The target is the WSC domain of WSC domain-containing protein ARB_07870 from Arthroderma benhamiae.

Target sequence: DYTFDGCYTDTPESRALTSAAFVKENMTIAACSSLCKGYQFFGLEYGTECYCGDTRSNSSMQAPKSECNQPCGGDSSETCGAGYRIAIYKDD

Starting minibinder sequence: QLAFLENFKFRVRVEDDLYYEFTIRHAGPRLRRFLERVLGEASDEEEFRGKARELMSSEEFKELFREFLEERRRRRAAQ

The two are predicted to dock like this:
Amino acid sequence: DYTFDGCYTDTPESRALTSAAFVKENMTIAACSSLCKGYQFFGLEYGTECYCGDTRSNSSMQAPKSECNQPCGGDSSETCGAGYRIAIYKDD
Amino acid sequence: QLAFLENFKFRVRVEDDLYYEFTIRHAGPRLRRFLERVLGEASDEEEFRGKARELMSSEEFKELFREFLEERRRRRAAQ
């Protein structure tokens, strides 16, 4: 199962998670978890973006959790990162 | 020659409201070679984007993309 790992900085030039990416207007944390099943990490960004990876890039620095406070496109009671901020979950 | 291709994010619809996004850096070797062959000679960004749009609707691309996704799923299952 996945647990929250943290909020991290993220840029198009140096993505934290690079193995796969998905965009869904009605994105949720559960949807991204399902899309990234089998990867070590998944991450939510900008409300609708989902990234998968087996490593987290060292170029992404941890940021305060409050900066990953953008509502998910598919469930406004959840947060899905923010602009230039990826909320990363790790497989235990 | 390959500058546009290296930075281009391919976004392929896989369901009604879901897109798979990838860059050539993370494509498998067969899909990568195909993309380089078809798109590597574009002389400007508008020509590149037009060719990319046409290519992504082609049956050859769809077959290679499906194989690429299946190979990644198999690799994940093997780990």

All structures and binding outcomes described here are computed predictions, not measurements.

Binder D17 forms a salt bridge with target K24, Y20 rests on target A20 and F22, H26 lies against target T18, and Q79 grazes target D54. Do D17T, Y20M, H26L and Q79Y together disrupt association with the target?

Result: Yes, predicted association is disrupted. The binder cannot be placed reliably, and no single mutation can be blamed.

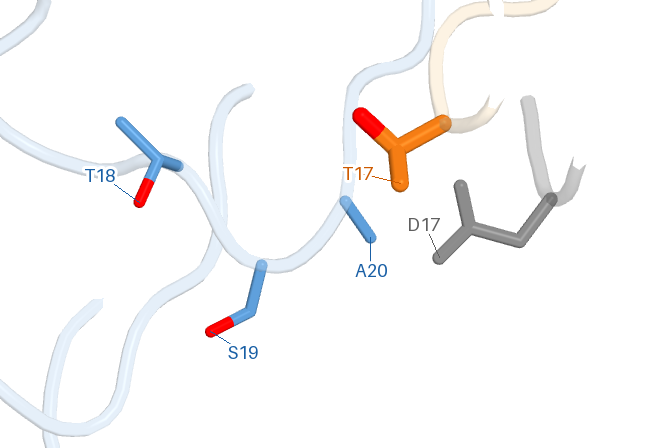
D17T near target T18, S19 and A20, with the old binder overlaid on the new pose, the old side chain gray, the new orange and the target blue. These views use one predicted model apiece and draw its polar contacts as dashes; only those that persist from model to model count as bonds in the text.

In the binder's second strand, Y19 pairs its backbone with target V23 and Y20 covers target A20 and F22, while R25 and R75 lack steady contacts. Do Y19T, Y20V, R25S and R75A tighten or loosen the modelled complex?

Result: They loosen it, leaving its geometry uncertain. Threonine and valine suit strands, but may cover too little surface here.

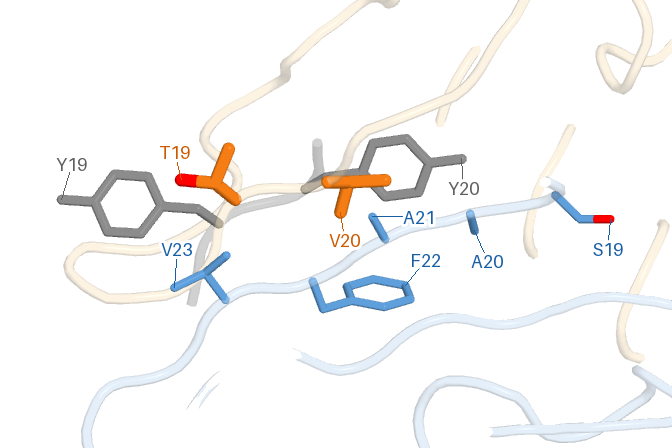
Y20V and Y19T beside target S19 through V23.

Binder K9 sits near the like-charged target R15, and Y19 pairs with target V23. What is the net effect of K9A with Y19I?

Result: A net loss in predicted binding, with no dependable placement. Any relief of charge repulsion is apparently outweighed.

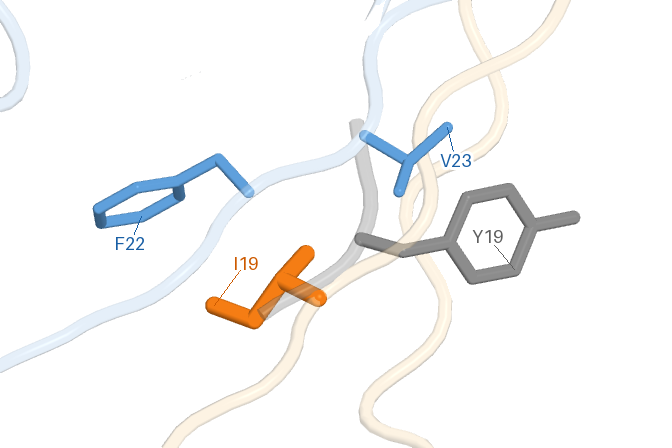
Y19I beside target F22 and V23.

Binder E21, also in the second strand, touches target A21 and hydrogen-bonds with it backbone to backbone. Would E21Q hurt how the binder sticks?

Result: No, it is predicted to help greatly, and this design becomes the parent sequence. Glutamine keeps those contacts, reaches target V23 and hydrogen-bonds to target Y51. Binder K9 and R11 gain salt bridges with target E49, although L18 leaves target K24. Removing a negative charge probably eases the approach to target E49, while the amide supplies a hydrogen-bond donor.

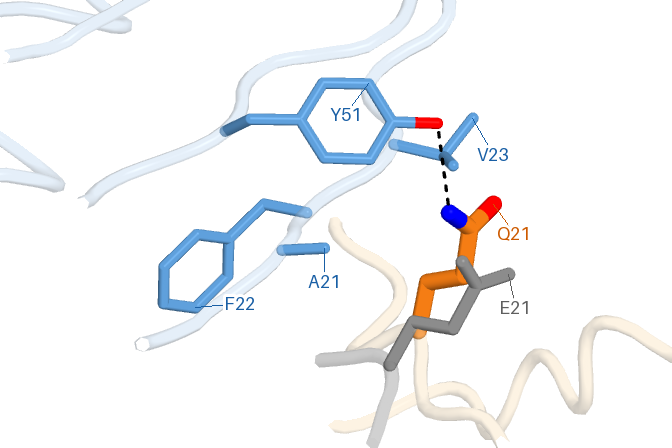
E21Q with target A21, F22, V23 and Y51.

Binder L18 nestles against target F22 and L35, and Y20 also meets target F22. Up, down or flat: how do L18Y and Y20M affect binding?

Result: Down, steeply, in the prediction, and no trustworthy arrangement emerges. The pair may spoil the fit around target F22.

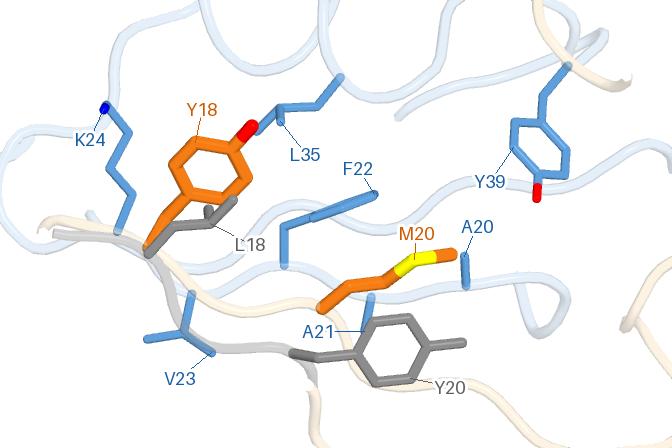
L18Y and Y20M near target F22, K24, L35 and Y39.

Binder K9 now bridges to target E49, while Y19, Y20 and Q21 engage target V23, F22 and Y51, respectively. Might K9A, Y19I, Y20V and Q21E make a weaker binder?

Result: Yes, a much weaker one is predicted, without a settled position. Undoing the helpful glutamine probably contributes, though the other mutations may too.

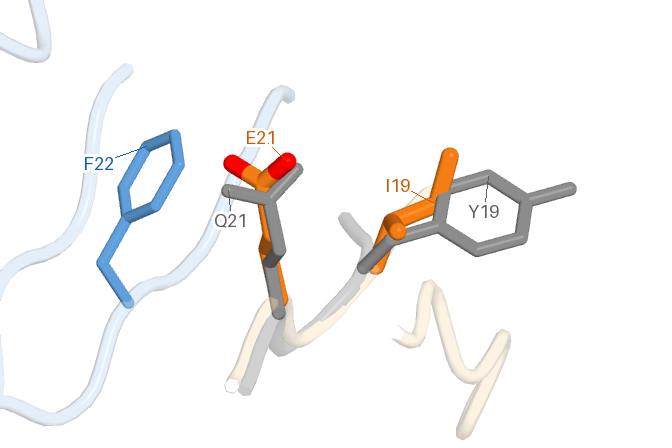
Q21E and Y19I near target F22, with the old binder overlaid.

Binder K9 lies near target E49 and R15, and R72, in the fourth helix, hydrogen-bonds to the backbone of target S19. Do K9R and R72Y disrupt association?

Result: No, predicted association is strongly promoted, and both join the parent sequence. R9 keeps the lysine's contacts. Y72 lies against target A20, F22 and Y39 and hydrogen-bonds to the backbone of target L35. Binder R75 replaces R76 against target Y39, bonds to the backbone of target G38 and forms a salt bridge with target D54. An aromatic ring plausibly suits this largely nonpolar patch, but neither mutation is tested alone.

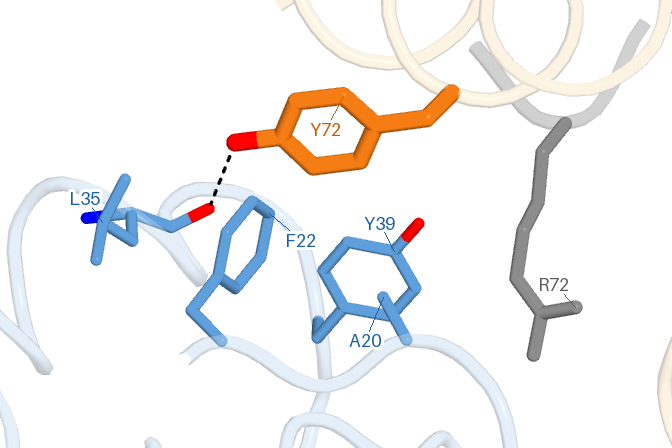
R72Y among target A20, F22, L35 and Y39, with the old binder overlaid.

Binder G28 occupies a loop with no lasting target contact. Does G28S tighten or loosen the modelled complex?

Result: Neither; it holds about as well, and the mutation is not kept. Serine also stays off the target, although peripheral contacts shift.

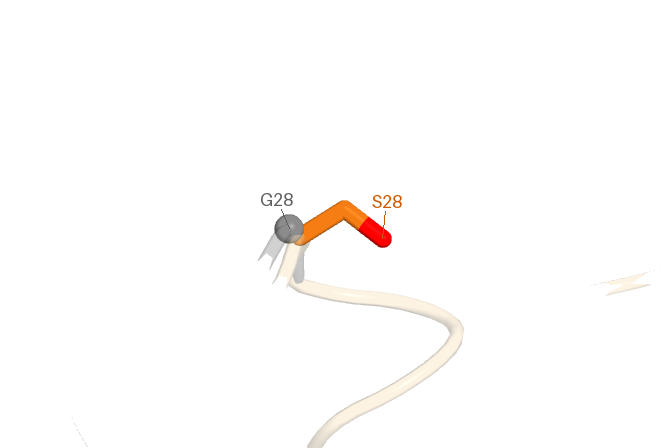
G28S, with no target residue near enough to draw.

Binder Y20 rests on target A20 and F22. What is the net effect when the parent sequence takes Y20R?

Result: A large net loss in predicted binding. The binder has no reliable placement, suggesting that the ring's packing matters in this sequence.

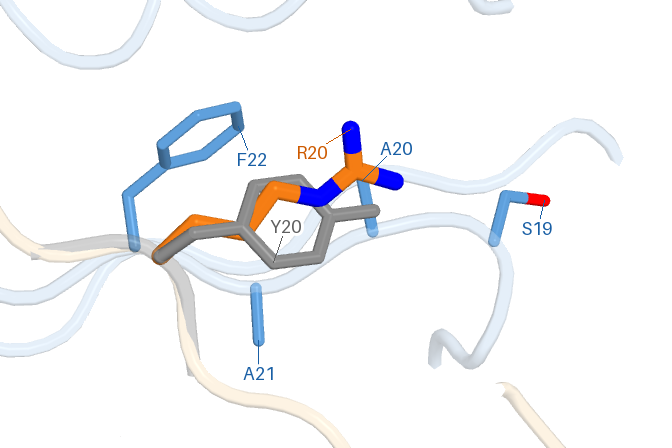
Y20R beside target S19 through F22.

Binder L5, F8 and G28 make no steady target contacts, unlike Y20 on target A20 and F22. Would L5A, F8Y, Y20R and G28S hurt how the binder sticks?

Result: Yes, they are predicted to hurt badly. R20 meets target F22 but not A20, and binder Y72 loses target A20 and its hydrogen bond to target L35. New contacts, including binder L18 on target K24, apparently fail to compensate.

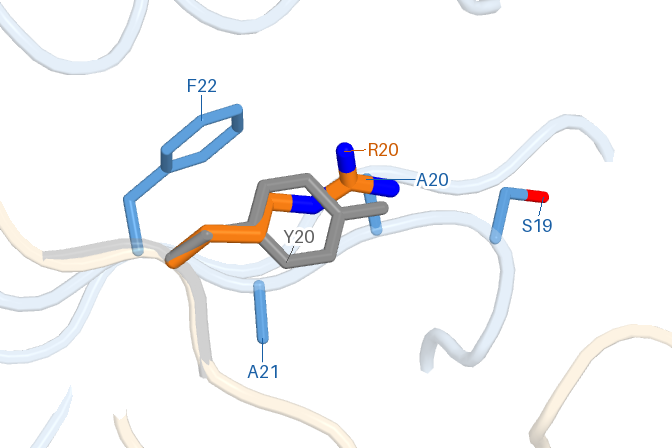
Y20R facing target S19, A20, A21 and F22.

Binder F8 is a loop residue without a steady partner on the target. Up, down or flat: how does F8Y alone affect binding?

Result: Flat, or nearly so, in the model, and the parent sequence stays. The added hydroxyl finds no lasting target contact either.

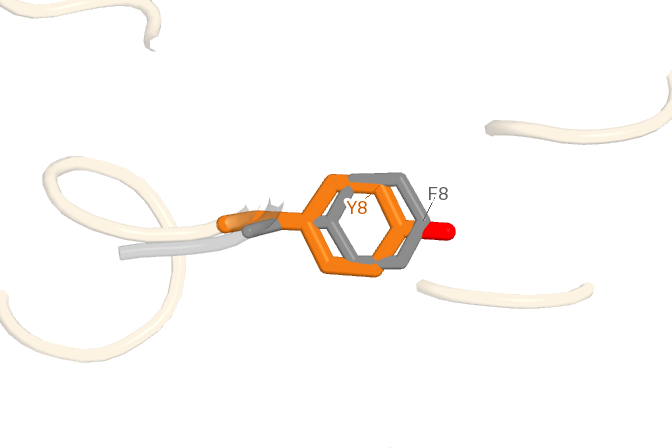
F8Y, with no target residue close enough to show.

Binder Y20 and Q21 lie along the target's A20 to V23 strand, R75 engages target G38, Y39 and D54, and I24 has no steady contact. Might Y20P, Q21A, I24P and R75E make a weaker binder?

Result: Yes, far weaker by prediction, with no convincing complex. Proline probably distorts the paired strand, alanine cannot hydrogen-bond to target Y51 as glutamine does, and glutamate may repel target D54.

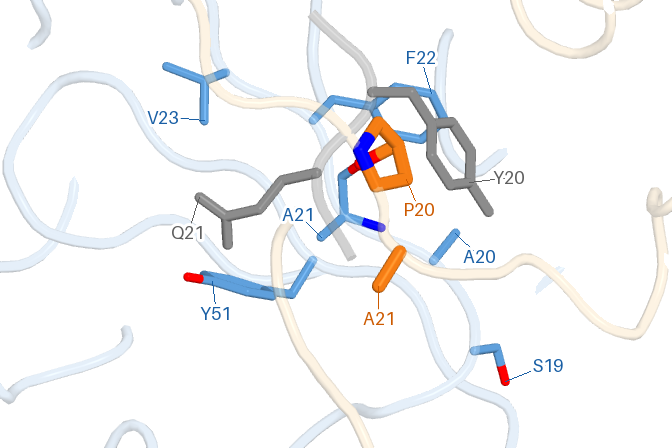
Y20P and Q21A near target S19 through V23 and Y51.

Binder L55, in the third helix, lacks steady target contact, as do L5 and F8, while Y20 touches target A20 and F22. Do L5A, F8Y, Y20R and L55A disrupt association?

Result: No, predicted association is promoted, and all four enter the parent sequence. R20 touches target F22, binder R76 gains a hydrogen bond to target S34, and R76 and Q79 settle against target K37, though Y72 leaves target A20. The earlier design with G28S in place of L55A fares much worse, so L55A may let the helices resettle. It is never tested alone, and the contacts do not fully explain the reversal.

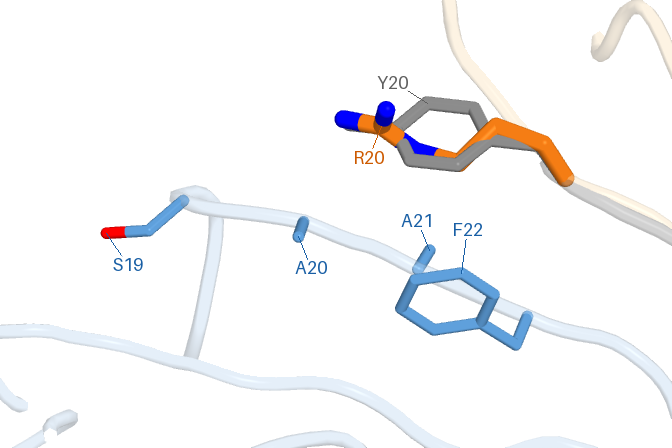
Y20R alongside target S19, A20, A21 and F22.

Binder R20 touches target F22, and R75 holds target G38, Y39 and D54. Do R20F and R75Y tighten or loosen the modelled complex?

Result: They loosen it. F20 still meets target F22, but Y75 makes no steady contact. Losing the R75 interactions, including the salt bridge, is the likelier cause.

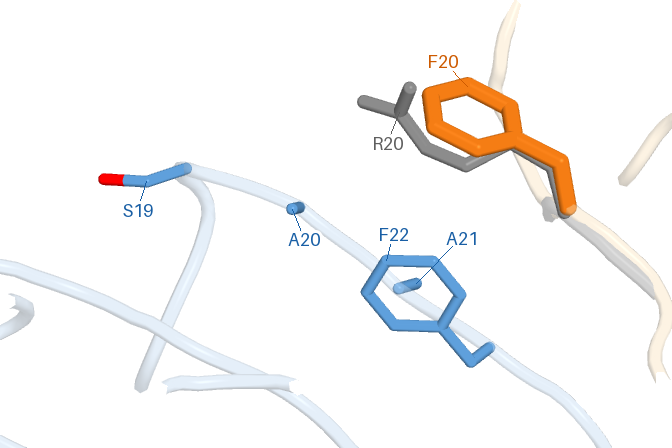
R20F beside target S19 through F22.

Binder R20 and Y72 both touch target F22, Q21 bonds to target Y51, and H26 rests on target T18. What is the net effect of R20V, Q21E, H26D and Y72H?

Result: A large net loss in computed binding. V20 and H72 keep target F22, and H72 adds target Y39, but D26 only brushes target T18. The bond to target Y51 disappears, as does binder R9's bridge to target E49, again casting suspicion on Q21E.

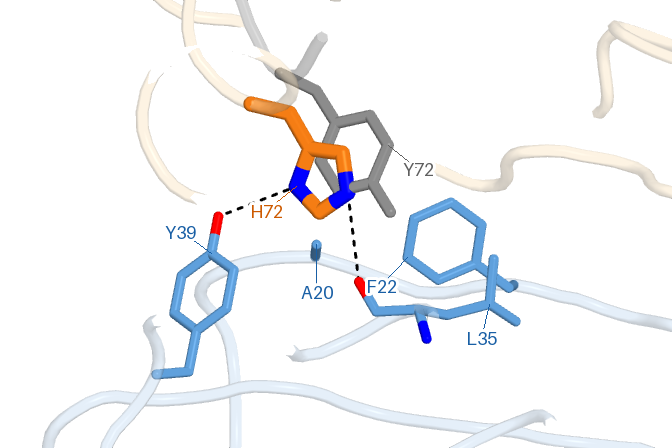
Y72H among target A20, F22, L35 and Y39.

Binder R9 forms a salt bridge with target E49 but sits close to the positive target R15. Would R9F hurt how the binder sticks?

Result: Yes, it is predicted to hurt. Phenylalanine lies against target P12 and R15, yet the lost salt bridge seems worth more than the new packing and relieved repulsion.

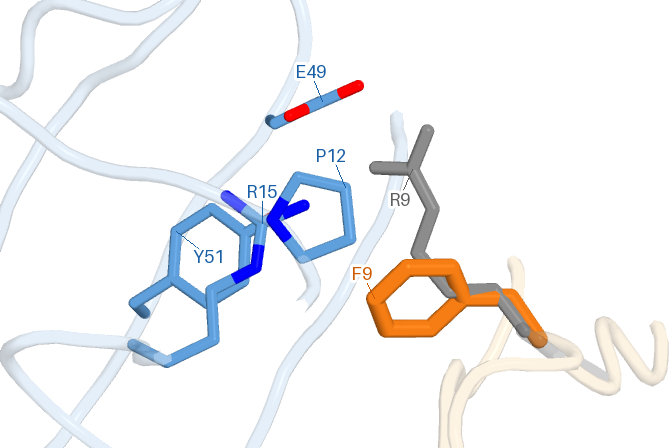
R9F with target P12, R15, E49 and Y51.

Binder N7 touches target P12 and E13, R11 engages target V23 and E49, and R20 and Y72 share target F22. Up, down or flat: how do N7I, R11N, R20M and Y72F affect binding?

Result: Down, sharply, in the model. M20 and F72 retain target F22, but F72 lacks the hydroxyl to bond to target L35. I7 and N11 lose steady contact, and the links to target E49 and Y51 vanish. Nonpolar packing apparently cannot replace this polar network.

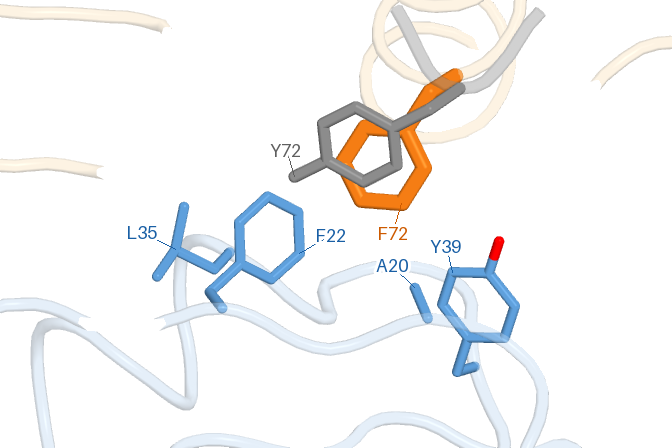
Y72F among target A20, F22, L35 and Y39.

Binder R11 bridges to target E49, Y19 pairs with target V23, R20 touches target F22, and R76 holds target S34 and K37. Might R11Y, Y19V, R20K and R76V make a weaker binder?

Result: Yes, it is expected to be much weaker, and its position is unresolved. Losing the polar contacts of R11 and R76 is a plausible reason.

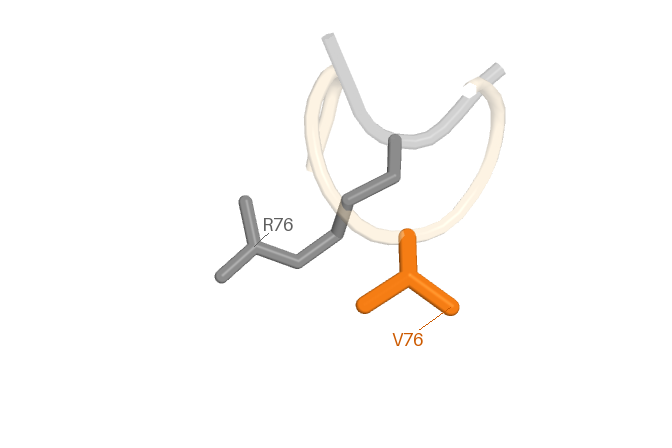
R76V, with the old binder overlaid and no target residue near enough to draw.

Binder Q21 pairs with target A21, touches target V23 and hydrogen-bonds to target Y51. Does Q21E alone disrupt association?

Result: Yes, predicted association is severely disrupted, leaving no reliable placement. Glutamate is nearly the same shape as glutamine, so its charge or missing hydrogen-bond donor is probably responsible.

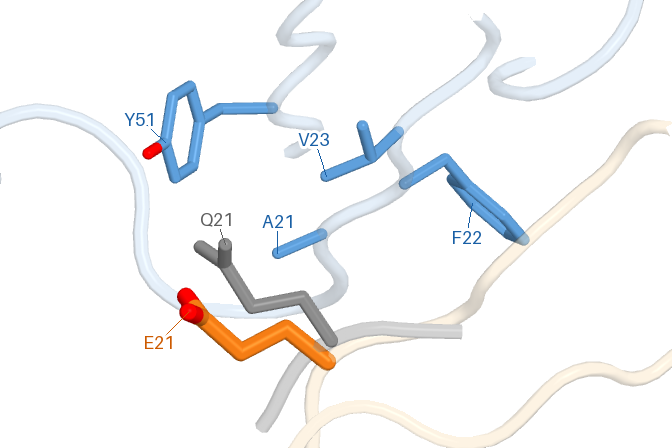
Q21E with target A21, F22, V23 and Y51.

The best design overall carries L5A, F8Y, K9R, Y20R, E21Q, L55A and R72Y. It has a confidently modelled interface and is predicted to bind far better than the start.

Final sequence: QLAFAENYRFRVRVEDDLYRQFTIRHAGPRLRRFLERVLGEASDEEEFRGKAREAMSSEEFKELFREFLEEYRRRRAAQ

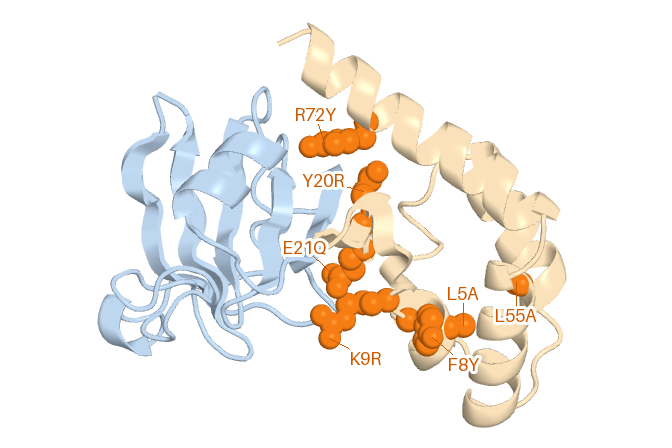
The final complex, with the target pale blue, the binder pale orange and side chains that differ from the start as orange spheres.

The predictions favor a binder strand whose positions 19 and 21 pair backbones with target V23 and A21. The clearest preference is for neutral glutamine at 21, reaching target Y51, with positive side chains at binder positions 9 and 11 to meet target E49. Around target F22 and L35, the best design uses leucine at 18 and tyrosine at 72. Binder R75 and R76 extend the interface to target D54 and S34, though the evidence for these, as for positions 11, 18 and 72, comes from combined mutations.

The predictions disfavor glutamate at binder position 21, trading salt bridges for aromatic rings, and probably proline in the pairing strand. Binder position 20 should cover target F22: tyrosine serves, whereas arginine is favored only in the company of L5A, F8Y and L55A, so residues away from the interface appear to matter too.